Client: The target is a DUF1868 domain-containing protein: MKNLTKIKFKENGEFNHFPGNTVVANLYTKQDLMEVVDIIQSRYRELPFIDKFTLTPRNSIHMTVIELLCHENRETEFWSSNLPLDTPLQEIHDYFAKQLEIFPLLDEEIHMRITEMGKQNILVEPADEASAKRLEEIRTYVSEKAGVCFPNHDRYQFHISIGYLRIPLTEEEEEEFTKVRAELTEILLEKIPTITVNRIDYTVFEDMRQFVPYHEKFK

The starting nanobody is: EVQLVESGGGLVQPGGSLTLSCAASGFTDSNVMLAWYRQAPGKKRELVAGITRSGITKYADSVKGRFTISRDNAKNSVYLQMNSLRAEDTAVYYCAAVFVIDDEDQTLKYYWGQGTLVTVSS

Modelled complex:
Amino acid sequence: MKNLTKIKFKENGEFNHFPGNTVVANLYTKQDLMEVVDIIQSRYRELPFIDKFTLTPRNSIHMTVIELLCHENRETEFWSSNLPLDTPLQEIHDYFAKQLEIFPLLDEEIHMRITEMGKQNILVEPADEASAKRLEEIRTYVSEKAGVCFPNHDRYQFHISIGYLRIPLTEEEEEEFTKVRAELTEILLEKIPTITVNRIDYTVFEDMRQFVPYHEKFK
Amino acid sequence: EVQLVESGGGLVQPGGSLTLSCAASGFTDSNVMLAWYRQAPGKKRELVAGITRSGITKYADSVKGRFTISRDNAKNSVYLQMNSLRAEDTAVYYCAAVFVIDDEDQTLKYYWGQGTLVTVSS
Repeated sequence: MKNLTKIKFKENGEFNHFPGNTVVANLYTKQDLMEVVDIIQSRYRELPFIDKFTLTPRNSIHMTVIELLCHENRETEFWSSNLPLDTPLQEIHDYFAKQLEIFPLLDEEIHMRITEMGKQNILVEPADEASAKRLEEIRTYVSEKAGVCFPNHDRYQFHISIGYLRIPLTEEEEEEFTKVRAELTEILLEKIPTITVNRIDYTVFEDMRQFVPYHEKFK
Repeated sequence: EVQLVESGGGLVQPGGSLTLSCAASGFTDSNVMLAWYRQAPGKKRELVAGITRSGITKYADSVKGRFTISRDNAKNSVYLQMNSLRAEDTAVYYCAAVFVIDDEDQTLKYYWGQGTLVTVSS
């Protein structure tokens, strides 16, 4: 079983080639969110143990709606029932583009509520019942069409990554970090209690720096 | 403690049917996929079918249309109805509870039953 973080990043924290596909809401154009992301990442840069993190690039700020496949993790549990484990990556990209061709565009906005600052993620949940139902519909539709159903499908925790922890924290570092995250949670809840999502795309990626809509990548 | 107890294995002729059952207990976290895996001699253990708590199913390509997985959440039991059995279905079948323990790394934790032998022989 692979440790995907060790594959996604080089030992020095630089991004590694880690290609795949996924369904996300890209959020880097939302000025109100990005101002808060800047506050959070600036505070992370002040941590004595910041070298244990790789911070998420601004163009990579997103919320995953449902994961699809990555080239480096060809395990049956994290794979499509419709594709052999050895299917070439470009063929996978094209197959999912076809399966999701009649993907209903987001007709109404989805509203997410921020709940807390996790270790590397802003944690979010649907802000109302309509948003929860719509996300469930999208997740079910994509899962059925792509043949992808991960073991955590029913209990998926929505989040917005602001960094990646590459090296485990010590007990003392965890204690300091817990206090910092509690302060950041208060800032989040005060400044941006909800986030509006009005676009969800089937995307492809070459590494963790950017998630590009399929039709923009392969025009 | 997590326990998984399989039953229902046996000898069956090609084209026949068999139902496997598994009683699972001891979970403190209900976020679990229940699944059947199988291992034929000289082969790696492979996923046959999985089912989430909400009833979403996943099947290996080799068993689609012939096998049906079902789940009773009240009894915390999982079943595998195997129809149109073939010689290549001969294997030890394992009930499993599968947890994702790290979403970012896609790290799994498995709990396994002891296995039940299914032999398809003419």

How does it sit?

Consultant: Numbering each chain sequentially, CDR1 and CDR2 meet the target's Cys149–Arg155 loop. CDR2 and the framework reach its Thr76–Ser81 loop, while CDR3 spans both loops and the target's N-terminal region. All structures and binding effects here are model predictions, not measurements.

Client: What does p.Glu104Gly do? That CDR3 glutamate pairs with target Lys8 and rests against Tyr164.

Consultant: Predicted affinity is about level, so the template, our best design so far, stays. The pose shifts and the glycine backbone bonds to target Asn121, perhaps offsetting the lost salt bridge.

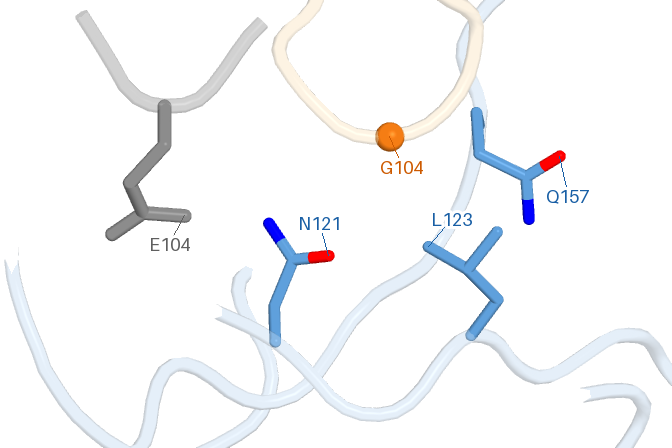
p.Glu104Gly near target Asn121 and Gln157, with the old binder overlaid on the new pose (old side chain gray, new orange, target blue). Each close-up shows one of several predicted models, with close polar atoms joined by dashes; the discussion ignores those that don't recur across predictions.

Client: And p.Lys58Asp with p.Val100Thr? In CDR2, Lys58 hydrogen-bonds to the target backbone at Thr76, Glu77, Trp79 and Cys149; in CDR3, Val100 touches target Pro151 and Asn152.

Consultant: Predicted affinity decreases sharply, and no reliable pose emerges. Aspartate probably suits backbone carbonyls poorly, but either replacement could be responsible.

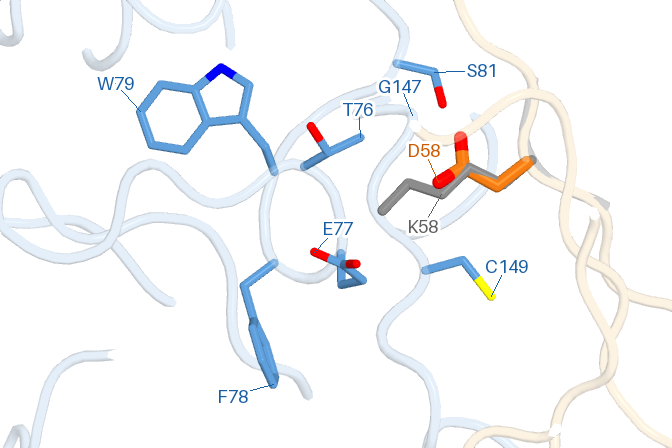
p.Lys58Asp overlaid on the earlier pose, beside target Thr76, Glu77, Trp79 and Cys149.

Client: What about p.Lys58Gln alone, at the same backbone site?

Consultant: This candidate's predicted affinity decreases. Glutamine only grazes target Thr76, Glu77 and Cys149, suggesting that a shorter, neutral donor cannot stand in for lysine.

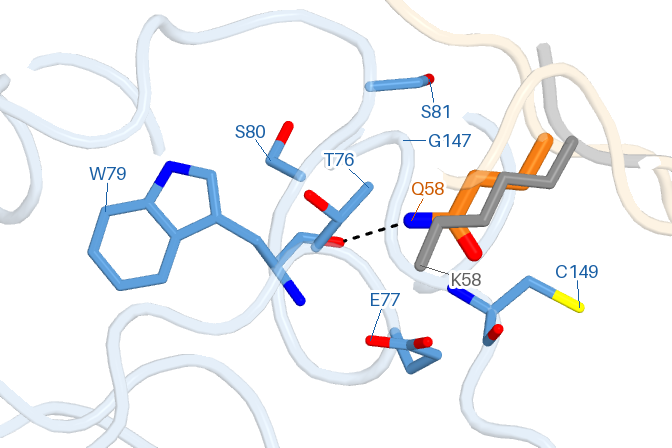
p.Lys58Gln beside target Thr76, Glu77 and Cys149.

Client: Asp105 in CDR3 hydrogen-bonds to target Thr5, both side chain and backbone. How does p.Asp105Phe fare?

Consultant: There is a large decrease in predicted affinity, with no dependable placement. A bulky ring cannot accept those bonds, which likely removes an anchor.

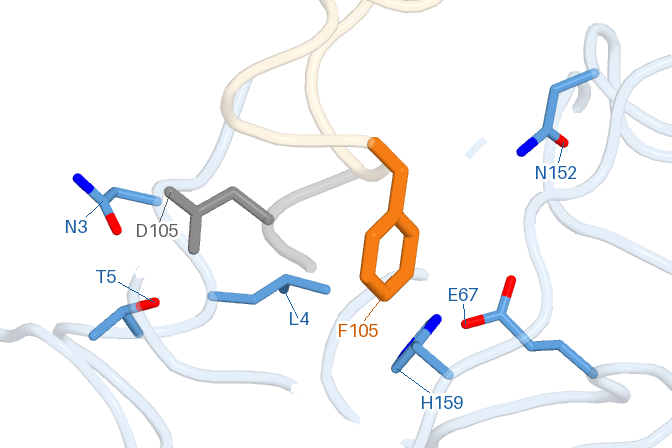
p.Asp105Phe overlaid on the earlier pose, near target Asn3, Leu4 and Thr5.

Client: And p.Arg53Tyr in CDR2, where the arginine's backbone bonds to target Asp154?

Consultant: Predicted affinity hardly moves, and the template stays. The bond persists, presumably because it needs no particular side chain.

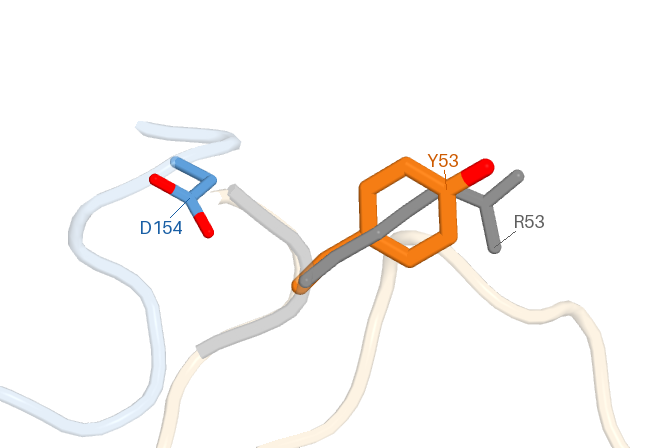
p.Arg53Tyr beside target Asp154.

Client: Leu108 in CDR3 lies against target Glu77, Phe78 and Pro151. What follows from p.Leu108Asp?

Consultant: A steep decrease in predicted affinity. The pose is uncertain, but a carboxylate would plausibly be costly to bury against nonpolar rings and beside another acid.

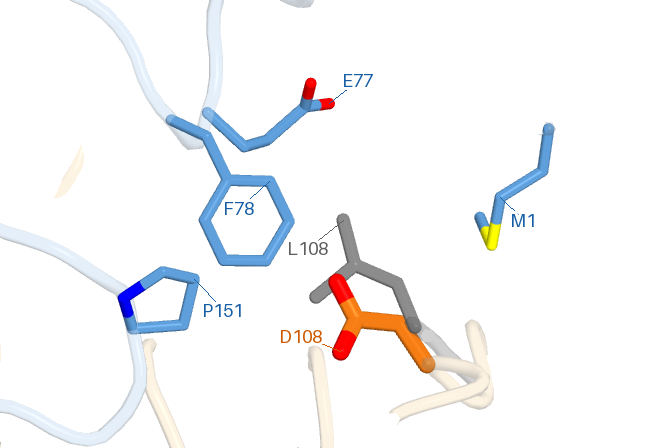
p.Leu108Asp overlaid on the earlier pose, near target Glu77, Phe78 and Pro151.

Client: What about p.Gln106Arg? This CDR3 glutamine touches target Leu4 and Phe78 and bonds to Asn73.

Consultant: Predicted affinity increases, making this candidate the template. Arginine gives up the Asn73 bond but adds target Phe150 to its packing. Elsewhere, target Arg155 exchanges binder Asp29 for Asp103 and the Val100 backbone. Longer reach and a positive charge near target Glu67 may both help.

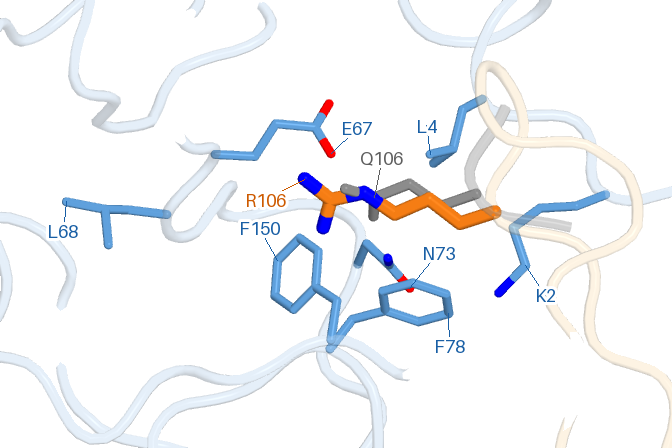
p.Gln106Arg among target Leu4, Glu67, Phe78 and Phe150.

Client: Ser54 in CDR2 bonds to target Asp154 through both backbone and hydroxyl. And with p.Ser54His?

Consultant: Modelled affinity decreases. Histidine touches and bonds to Asp154, but the backbone bond disappears, so a small residue probably fits more closely.

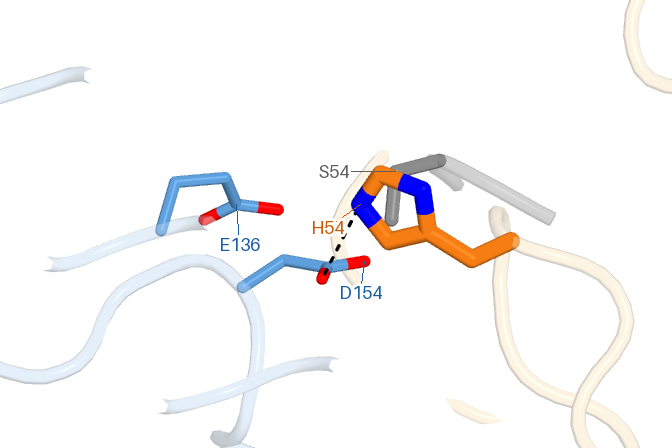
p.Ser54His near target Glu136 and Asp154.

Client: How about p.Lys58His with p.Val100Asn? Lys58 now bonds to the target backbone at Trp79 and Cys149, while Val100 contacts target Phe78, Pro151, Asn152 and Arg155.

Consultant: Together they decrease predicted affinity greatly, leaving no trustworthy pose. Losing lysine's bonds and valine's nonpolar surface could each matter; their shares cannot be separated.

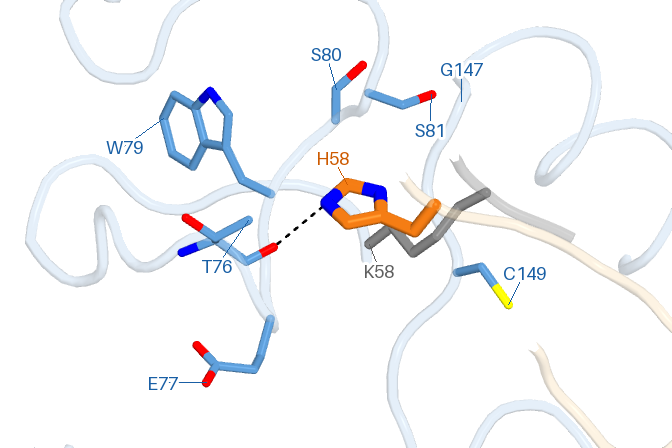
p.Lys58His near target Trp79 and Cys149.

Client: And p.Arg106Tyr, where arginine lies against target Leu4, Phe78 and Phe150?

Consultant: Predicted affinity decreases markedly. Tyrosine keeps those neighbours and bonds to target Glu67, so the local contacts don't explain it. The missing charge may matter, as may bonds lost elsewhere to target Arg155 and Thr5.

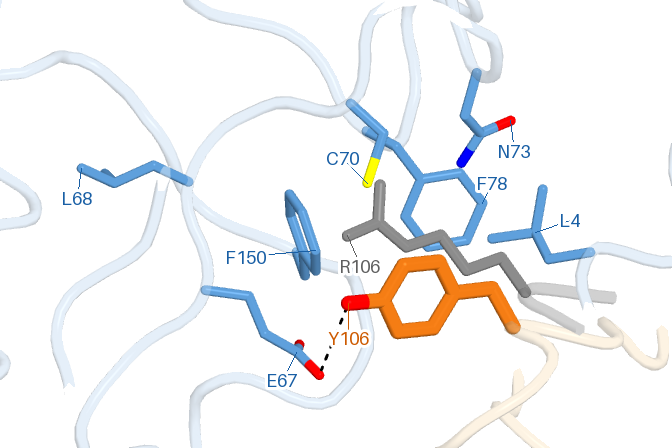
p.Arg106Tyr among target Leu4, Glu67, Phe78 and Phe150.

Client: What if p.Lys58Tyr replaces the lysine bonding to target Trp79 and Cys149?

Consultant: A decrease in affinity is predicted. The ring leans on target Thr76 and Ser81 without the backbone bonds, apparently a poor exchange.

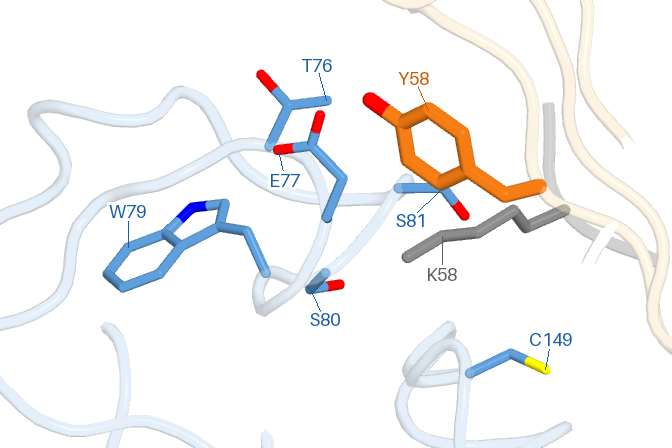
p.Lys58Tyr near target Thr76, Trp79 and Ser81.

Client: Neither Val32 in CDR1 nor Thr57 in CDR2 consistently touches the target. What do p.Val32Tyr and p.Thr57Ser do together?

Consultant: They increase predicted affinity, and both enter the template. Tyr32 just brushes target Pro151, and Ser57 makes no lasting contact. That explains little, and neither replacement can be credited alone.

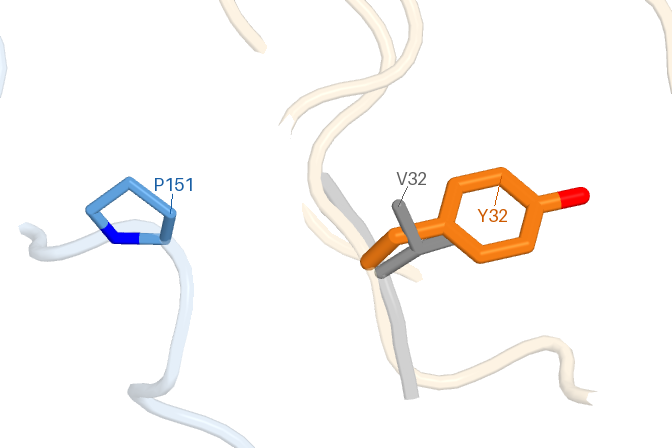
p.Val32Tyr beside target Pro151.

Client: Thr52 in CDR2 now touches target Cys149 and hydrogen-bonds to Asp154. How does p.Thr52Ile compare?

Consultant: Computed affinity increases, and this candidate becomes the template. Isoleucine nestles against target Cys149, Pro151, His153 and Asp154, and that broader packing seems to outweigh the lost hydroxyl bond. Binder Arg106 also gains a bond to the backbone of target Leu68.

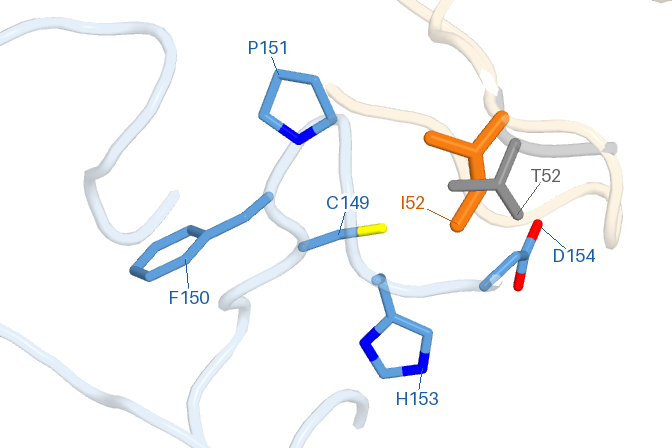
p.Thr52Ile beside target Cys149, Pro151, His153 and Asp154.

Client: And p.Val100Gly with p.Asp105Tyr? Val100 contacts target Phe78, Pro151, Asn152 and Arg155; Asp105 touches target Asn3 and bonds to Leu4 and Thr5.

Consultant: Here predicted affinity decreases. Glycine scarcely reaches target Pro151 and Asn152, tyrosine keeps only Asn3, and binder Ser54 loses its bonds to target Asp154. Lost packing and lost hydrogen bonds could both contribute.

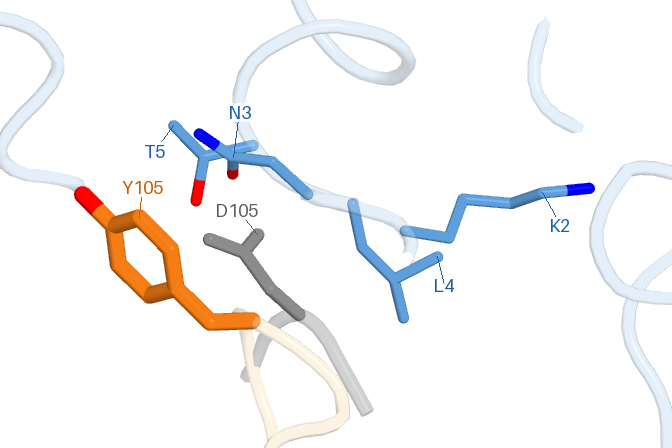
p.Asp105Tyr near target Asn3, Leu4 and Thr5.

Client: What about p.Arg106Phe? Besides its packing and its bond to target Leu68, the arginine now forms a salt bridge with target Glu67.

Consultant: The predicted decrease in affinity is large. Phenylalanine touches target Leu4, Glu67, Phe78 and Phe150 but makes neither polar link. As with tyrosine, a ring appears unable to replace the charged tip.

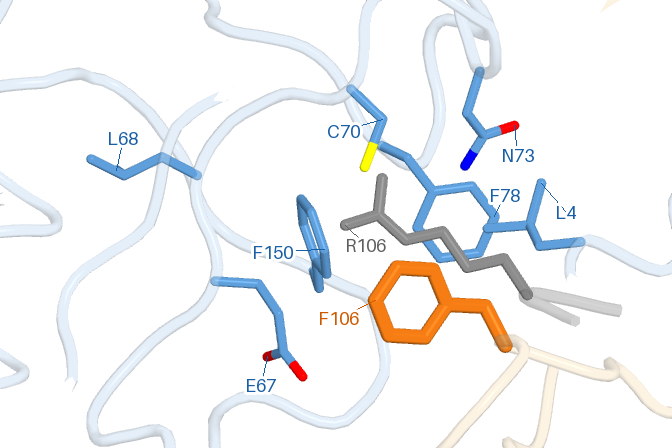
p.Arg106Phe among target Glu67, Leu68, Phe78 and Phe150.

Client: Which candidate comes out best overall?

Consultant: The one carrying p.Val32Tyr, p.Thr52Ile, p.Thr57Ser and p.Gln106Arg, whose predicted affinity is far above the starting design's: EVQLVESGGGLVQPGGSLTLSCAASGFTDSNYMLAWYRQAPGKKRELVAGIIRSGISKYADSVKGRFTISRDNAKNSVYLQMNSLRAEDTAVYYCAAVFVIDDEDRTLKYYWGQGTLVTVSS

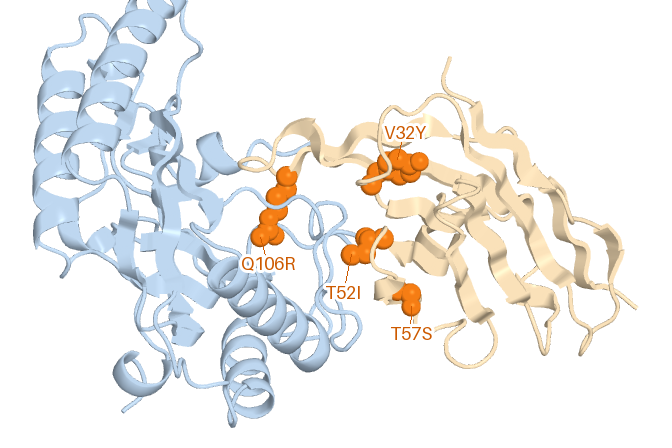
The final complex, with the target pale blue, the binder pale orange and the changed side chains as orange spheres.

Client: So what does this target want from a binder?

Consultant: The predictions favor long, positive side chains at two binder positions: Lys58, bonding to the target backbone around Thr76–Trp79, and Arg106, lying along target Phe78 and Phe150 while pairing with Glu67. They favor aliphatic packing from Ile52 on the target's Cys149–Asp154 stretch and from Leu108 on target Phe78. Binder Val100 may serve similarly, though it is never replaced alone. Small hydrogen-bonding residues suit binder positions 54 and 105: serine facing target Asp154, and aspartate facing target Thr5.

Binder Tyr32 and Ser57 are favored as a pair, while positions 53 and 104 each tolerate the one replacement tried. The predictions argue against rings at 105 or 106, histidine at 54, an acid at 108, and giving up lysine at 58.